# Shaping a minibinder for a Facklamia protein

The target is a Facklamia protein involved in ribonucleotide reduction.

Target sequence: MLAIVFISLTGQTRRFVEKLSADQQLEIDDRNCDVTMKQPFLLIVPTYQEIVRELVDDFLAVEGNLEKCRGIVGAGNLNFAQLFCFTAKDISRDYRIPLIHQIEFQGNETDVSYIKEVMRNG

Starting binder: GALFARALPVAVRARERSRIDPEVPRLFYRLYDLMSRAFPPPGPERENQEEVEEELEALLPEVEAVLAR

Co-folded model of the target and the binder:
Amino acid sequence: MLAIVFISLTGQTRRFVEKLSADQQLEIDDRNCDVTMKQPFLLIVPTYQEIVRELVDDFLAVEGNLEKCRGIVGAGNLNFAQLFCFTAKDISRDYRIPLIHQIEFQGNETDVSYIKEVMRNG
Amino acid sequence: GALFARALPVAVRARERSRIDPEVPRLFYRLYDLMSRAFPPPGPERENQEEVEEELEALLPEVEAVLAR
């Protein structure tokens, strides 16, 4: 029942989100990050350029959105070791939103099954 | 390879410094971007690989100098 809000700059995160078959989804960018969510959602973010964090900050600053954000999923590159998913980790820490899962690039079938379960139960 | 292994500790230090020094975040993200482009996931053609690696090598001492301040 949770909606999906996500950012995708290279398309890999979008491919993951497409596998989720969410009833409601919103891809945000610098032109539409001021949208007010009407229902609870998961936030899915890549680990990439500074613009990703800026978009999330703008989106969560919209009244009502932060309280509707039920969790964060990070997408990253395991080669980066302790920097893996640093963007999602920073957002989780700064906003006190649970980091519920981390995926590499476009994710795998286990990742999809897990997040689908979270979406139904949330 | 060897360039990534050399760059990674610098990037980690830059990320930590970014929490307290507002001039460092731009350097951290530039470093991260070059590392990501120099060592992308498996996939389609990687053009300009040598140019990206040269930019990464040039950036490392700049970041290290800032971190030493």
């Amino acid at each position: 029942m949770l909606a999906i809000v996500f950012i995708s700059l290279t398309g890999q995160t979008r491919r993951f989100v497409e596998k989720l078959s969410a009833d409601q989804q919103l891809e945000i960018d610098d032109r539409n990050c001021d949208v007010t969510m009407k229902q609870p959602f998961l936030l899915i973010v890549p680990t990439y350029q500074e613009i990703v964090r800026e978009l999330v900050d703008d989106f969560l600053a919209v009244e009502g959105n932060l309280e509707k954000c039920r969790g964060i999923v990070g997408a990253g590159n395991l080669n980066f070791a302790q920097l893996f998913c640093f963007t999602a980790k920073d957002i989780s820490r700064d906003y006190r939103i649970p980091l519920i899962h981390q995926i590499e690039f476009q994710g795998n079938e286990t990742d999809v099954s897990y997040i689908k379960e979270v979406m139904r139960n949330g | 390879g060897a360039l990534f292994a050399r760059a990674l500790p610098v990037a980690v230090r830059a990320r930590e410094r970014s929490r307290i020094d507002p001039e460092v975040p731009r350097l951290f993200y530039r470093l991260y971007d070059l590392m990501s482009r120099a060592f992308p996931p498996p996939g389609p053609e990687r053009e300009n690989q040598e140019e990206v690696e040269e930019e990464l090598e040039a950036l490392l001492p700049e970041v290290e100098a800032v971190l030493a301040r």

Nothing here is measured: all structures and outcomes are computed predictions.

## The binder's helices and neighbouring loop

Problem: V12I with Y32F would impair recognition of the target. True?

Solution: Not true; predicted recognition stays about level. In helix 1, Ile12 keeps valine's contacts with target Gln82 and Leu83. In helix 2, Phe32 lacks tyrosine's hydroxyl but still meets target Thr47, Phe80 and Phe86, adding Tyr48 and Leu83. The extra contacts bring no clear gain, so the starting binder remains the working design.

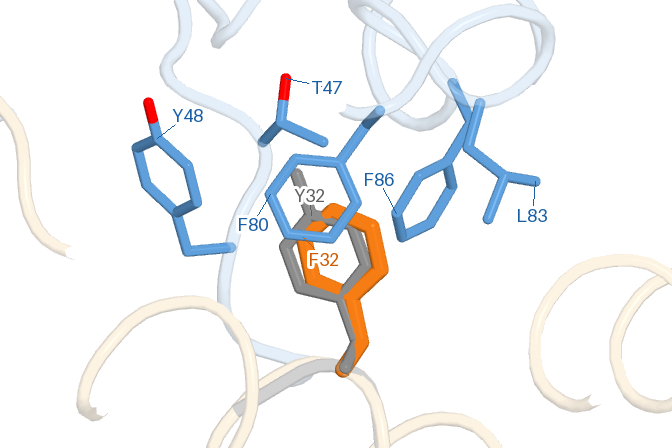
Y32F beside target Tyr48, Phe80 and Phe86, with the old side chain gray, the new one orange and target residues blue. These views use one predicted model apiece and draw its polar contacts as dashes; the text follows the consensus of the predictions, so the two can differ.

Problem: Would you keep the candidate with R15K and R19Q, or drop it?

Solution: Keep it; predicted binding improves. Both helix 1 arginines sit near the target's positive Arg93. Lys15 preserves the salt bridge to target Asp90 and the packing against Leu83 and Phe86 without that close approach, while neutral Gln19 only grazes Arg93. Reduced repulsion is the likely benefit. Both mutations enter the working design.

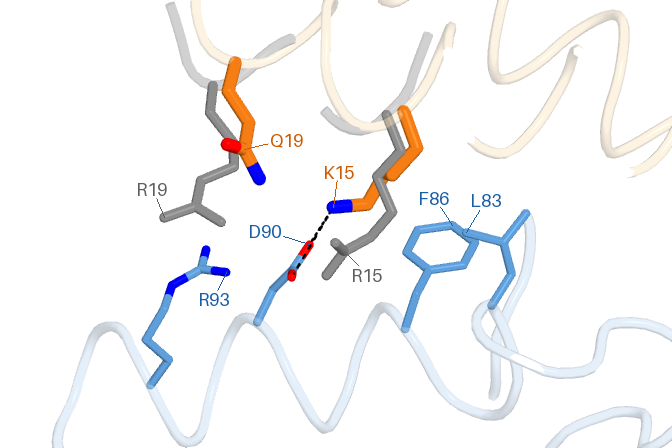
R15K and R19Q beside target Leu83, Phe86, Asp90 and Arg93.

Problem: What do L8V and S36N do to affinity?

Solution: They lower predicted affinity sharply. In helix 1, Leu8 rests against target Phe80, which the shorter valine hardly reaches. Asn36 in helix 2 gains contact with target Tyr48 and Phe80, but a polar amide may be poor compensation for lost hydrophobic packing.

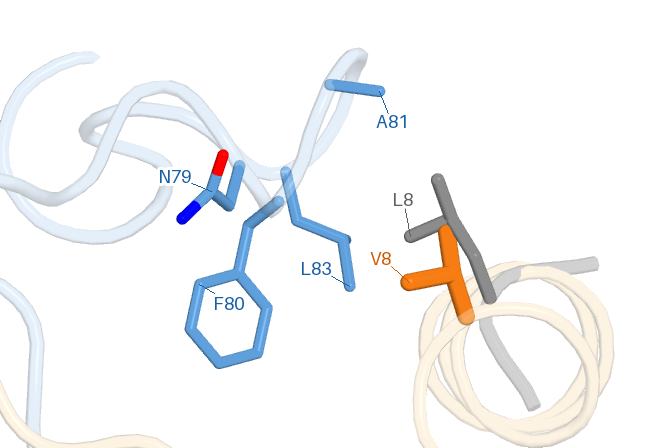
L8V beside target Asn79 and Phe80.

Problem: F4K with K15Y would impair recognition. True?

Solution: True, according to the prediction. Binder Lys4 hydrogen-bonds to target Asn79 but gives up phenylalanine's contact with Phe80. Binder Tyr15 retains the packing at its site, yet offers target Asp90 a hydrogen bond in place of a salt bridge. Either exchange could be costly.

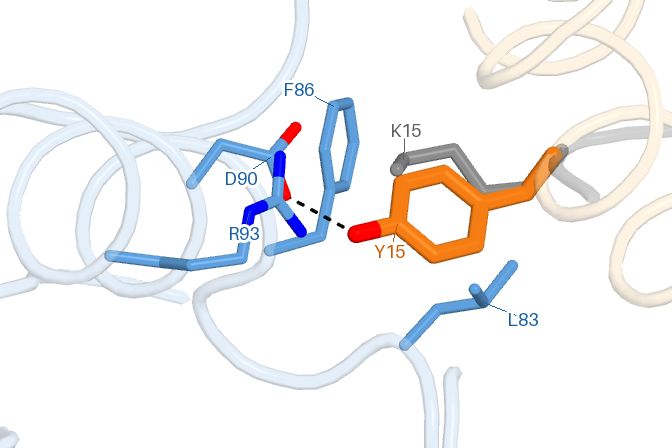
K15Y beside target Leu83, Phe86 and Asp90.

Problem: Would you keep or drop Y29K with M35A?

Solution: Drop it; modelled binding suffers badly. In helix 2, Tyr29 spans target Gln49, Glu50 and Phe86, whereas lysine reaches only Glu50. Binder Ala35 still touches target Phe80, though its methyl group probably covers less of the ring than methionine does.

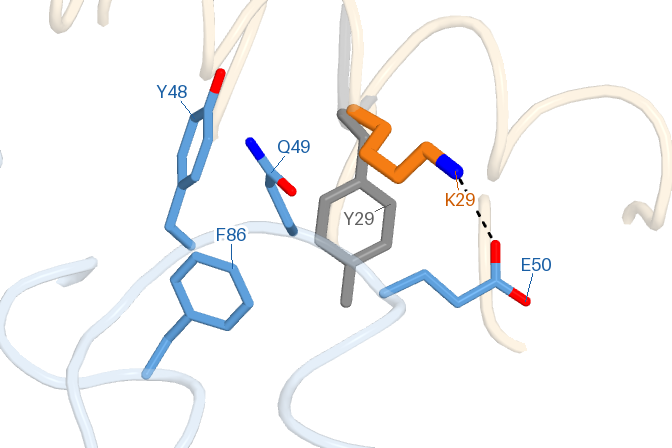
Y29K beside target Gln49, Glu50 and Phe86.

Problem: How do F4L and P41T affect affinity?

Solution: Computed affinity falls. Binder Leu4 holds on to target Phe80 but loses Asn79. In the binder's loop, Thr41 keeps proline's contact with target Phe105 and adds Asn77. Contacts also form elsewhere, so they do not readily explain the decline; removing proline may loosen the loop.

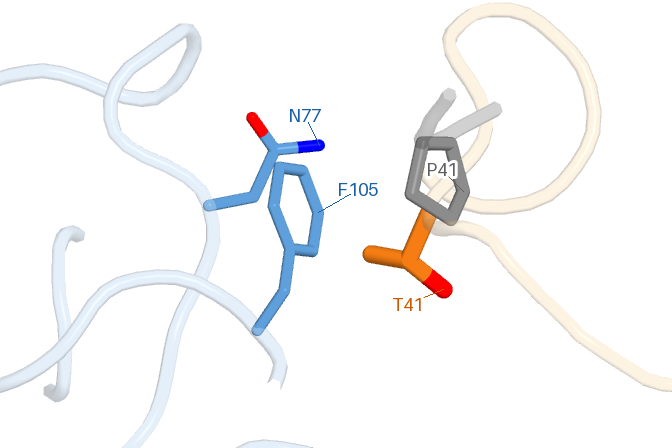
P41T beside target Asn77 and Phe105.

Problem: L8Y with F28Q would impair recognition. True?

Solution: True; predicted recognition is far poorer. Binder Leu8 and Phe28 normally lie against target Phe80 and Phe86, respectively. This candidate cannot be placed reliably on the target, so crowding by tyrosine and lost aromatic packing with glutamine are only possible explanations.

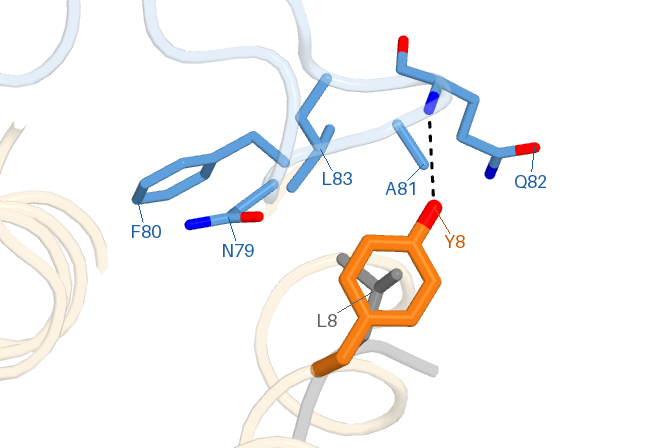
L8Y with target Asn79, Phe80 and Leu83.

Problem: Would you keep or drop F4R with P44A?

Solution: Keep it; binding is expected to improve. Arg4 in helix 1 stays against target Asn79 while releasing Phe80. In the loop, Ala44 settles on target Phe105, where proline had no stable contact, and the backbone of binder Phe39 gains hydrogen bonds to target Asn77 and Asn79. The loop may fit better, though neither mutation is tested alone. Both join the working design.

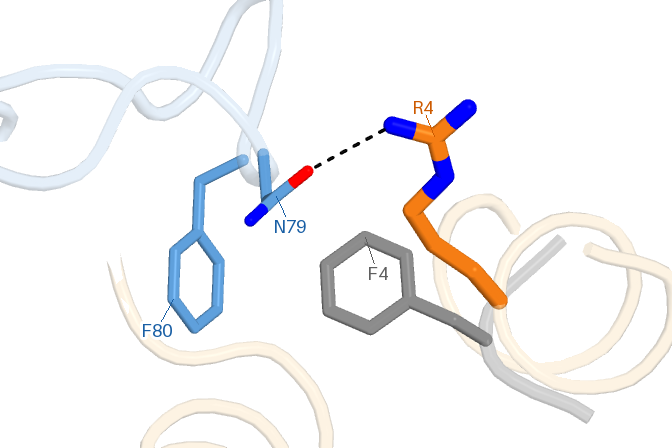
F4R beside target Asn79 and Phe80.

## Around target Phe80, Phe86 and Phe105

Problem: What do R4E and V12Y do to affinity?

Solution: They greatly reduce predicted affinity. Binder Glu4 scarcely reaches target Asn79, and binder Phe39 loses its packing and backbone hydrogen bond there. Binder Tyr12 meets the same target residues as valine, Gln82 and Leu83, but its bulk may shift the helix.

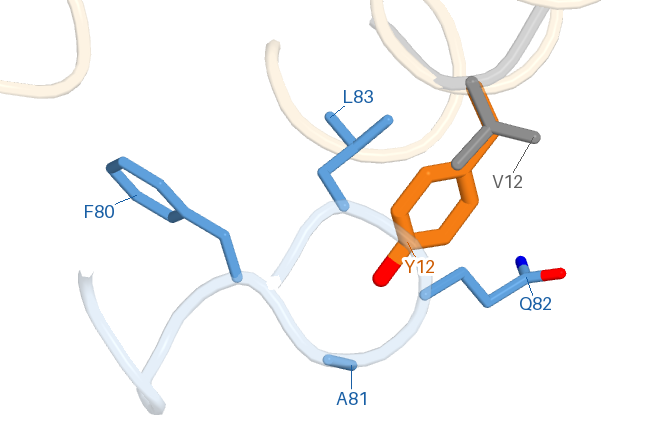
V12Y beside target Gln82 and Leu83.

Problem: M35L with A44G would impair recognition. True?

Solution: True, and the predicted loss is large. Binder Leu35 still contacts target Phe80, but Gly44 has no side chain to offer target Phe105. Binder Pro41 also loses target Asn77 and Glu104, suggesting a less settled loop.

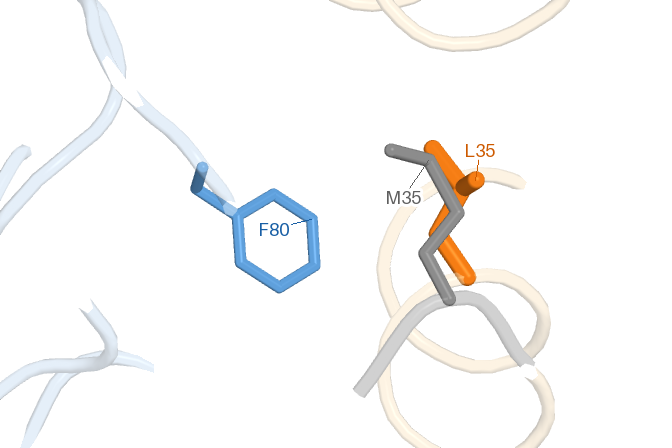
M35L beside target Phe80.

Problem: Would you keep or drop F28L with Y29F?

Solution: Drop it; computed binding is much weaker. In helix 2, Leu28 loses phenylalanine's contact with target Phe86. Binder Phe29 retains tyrosine's partners and adds target Tyr48. The missing ring at position 28 is a plausible cause, although the pairing prevents a firm assignment.

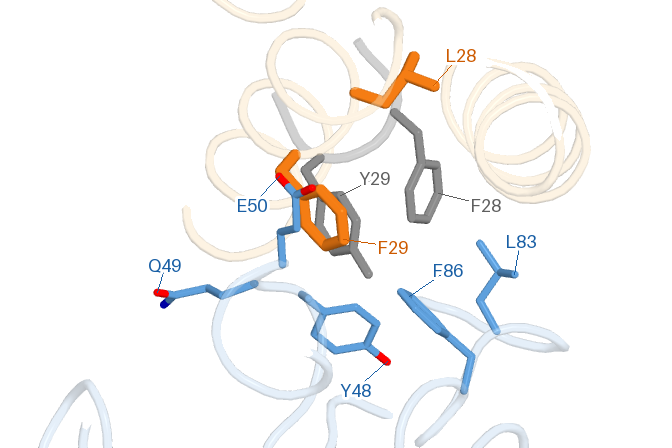
F28L and Y29F beside target Tyr48, Gln49, Glu50 and Phe86.

Problem: How do V12N and P41W change affinity?

Solution: Predicted affinity drops steeply. The binder's polar Asn12 only brushes target Gln82 and Leu83, where valine sat in contact. Of proline's target partners, Asn77, Glu104 and Phe105, bulky Trp41 retains only the last, and binder Ala44 loses its own contact there. Both sites may prefer compact, nonpolar residues.

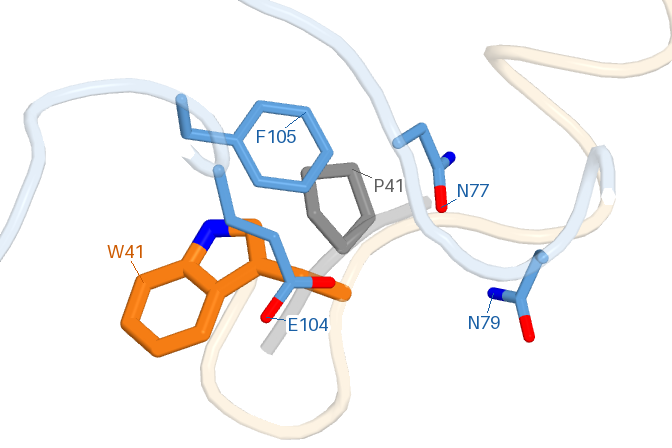
P41W beside target Asn77, Glu104 and Phe105.

## The target's Thr47–Glu50 loop and Asn79 region

Problem: P25R with Y29T would impair recognition. True?

Solution: Not true; predicted recognition improves. In helix 2, Pro25 hardly reaches target Glu50, whereas the long, positive Arg25 forms a salt bridge with it. Binder Thr29 keeps target Gln49 while giving up Glu50 and Phe86, and binder Phe28 gains contact with Gln49. The charge pair plausibly outweighs the lost tyrosine packing. The working design takes both mutations.

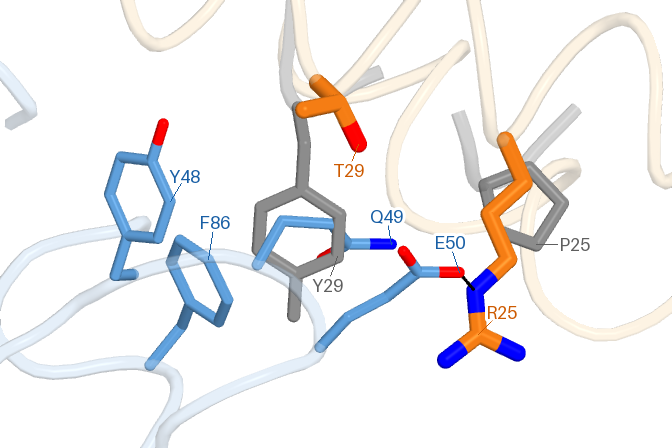
P25R and Y29T beside target Gln49, Glu50 and Phe86.

Problem: Would you keep or drop Y32L with M35L?

Solution: Drop it; predicted binding weakens. Binder Leu32 still lies against target Tyr48, Phe80 and Phe86, but loses Thr47, including tyrosine's hydrogen bond to its backbone. That loss may matter, although binder Leu35, while still touching Phe80, could also fit less well than flexible methionine.

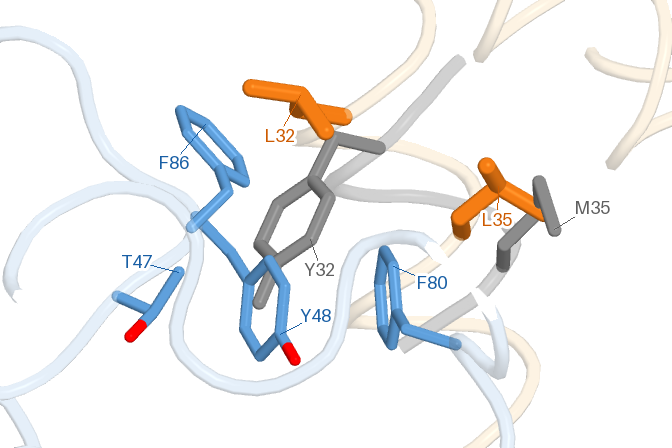
Y32L and M35L beside target Thr47, Tyr48, Phe80 and Phe86.

Problem: What do R25K and A44E do to affinity?

Solution: They lower modelled affinity substantially. Binder Lys25 keeps the positive charge but loses the salt bridge to target Glu50, perhaps through shorter reach. In the loop, charged Glu44 leaves the target's hydrophobic Phe105, and binder Pro41 loses target Asn77 and Glu104.

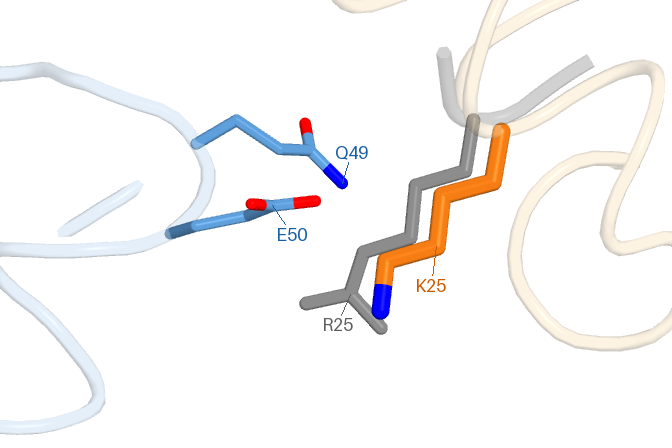
R25K beside target Gln49 and Glu50.

Problem: R4Y with S18N would impair recognition. True?

Solution: True; the prediction is far worse. In helix 1, Tyr4 preserves arginine's packing and hydrogen bond with target Asn79, and Asn18 adds a hydrogen bond to target Gln49. These contacts do not explain the result. Losses elsewhere, including binder Leu8 from target Ala81 and binder Tyr32 from target Tyr48, suggest a shifted fit.

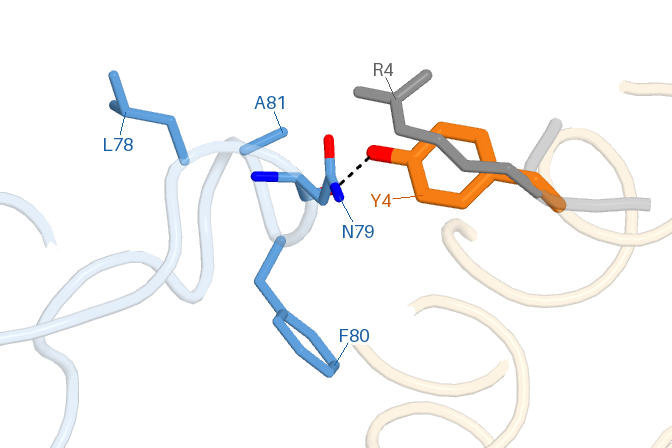
R4Y beside target Leu78, Asn79 and Phe80.

Problem: Would you keep or drop F39R with A44Q?

Solution: Drop it; expected binding deteriorates greatly. In the binder's loop, Arg39 loses phenylalanine's packing against target Asn79 and its backbone hydrogen bonds to Asn77 and Asn79. Binder Gln44 leaves target Phe105. Since even backbone bonds disappear, these polar replacements probably reposition the loop.

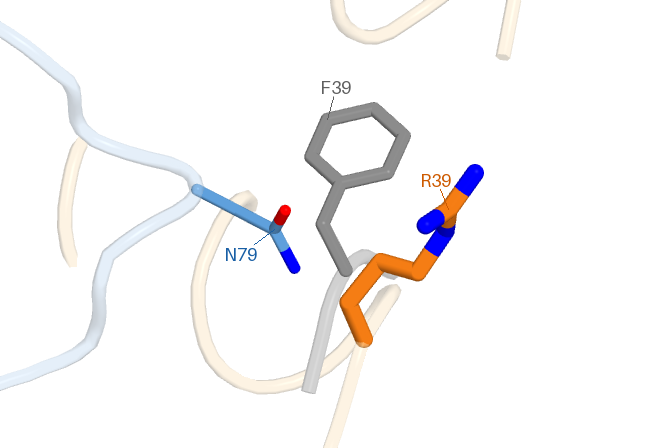
F39R beside target Asn79.

## The whole interface

The best design carries F4R, R15K, R19Q, P25R, Y29T and P44A, and is predicted to bind far better than the starting binder.

Final sequence: GALRARALPVAVRAKERSQIDPEVRRLFTRLYDLMSRAFPPPGAERENQEEVEEELEALLPEVEAVLAR

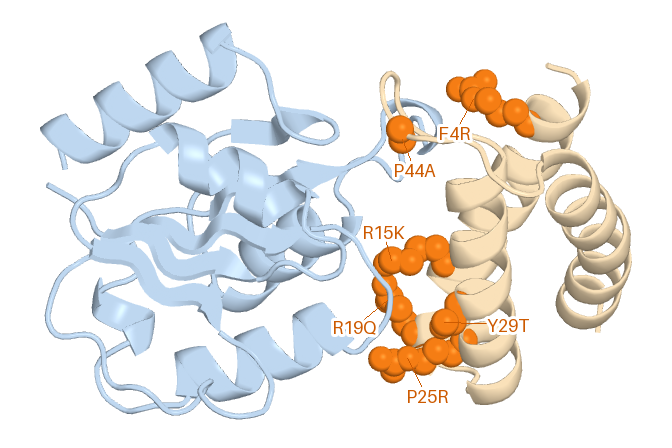
The final complex, with the target pale blue, the binder pale orange and side chains that differ from the start as orange spheres.

The predictions favor a hydrophobic centre, with binder Leu8, Val12, Phe28, Tyr32 and Met35 covering target Phe80, Leu83 and Phe86; Ile12 with Phe32 appears tolerable in the starting binder. Around this centre, they favor binder Lys15 against target Asp90, a neutral residue 19 near target Arg93, binder Arg25 and Thr29 facing target Glu50 and Gln49, and binder Arg4 at target Asn79. In the binder's loop, they favor Phe39 with its backbone bonded to target Asn77 and Asn79, and compact binder Pro41 and Ala44 against target Phe105.

Because mutations come in pairs, these individual preferences remain inferences. Together, the predictions argue against trimming the hydrophobic centre or making it polar, crowding target Arg93 with positive charge, and placing glycine or long polar side chains at binder position 44.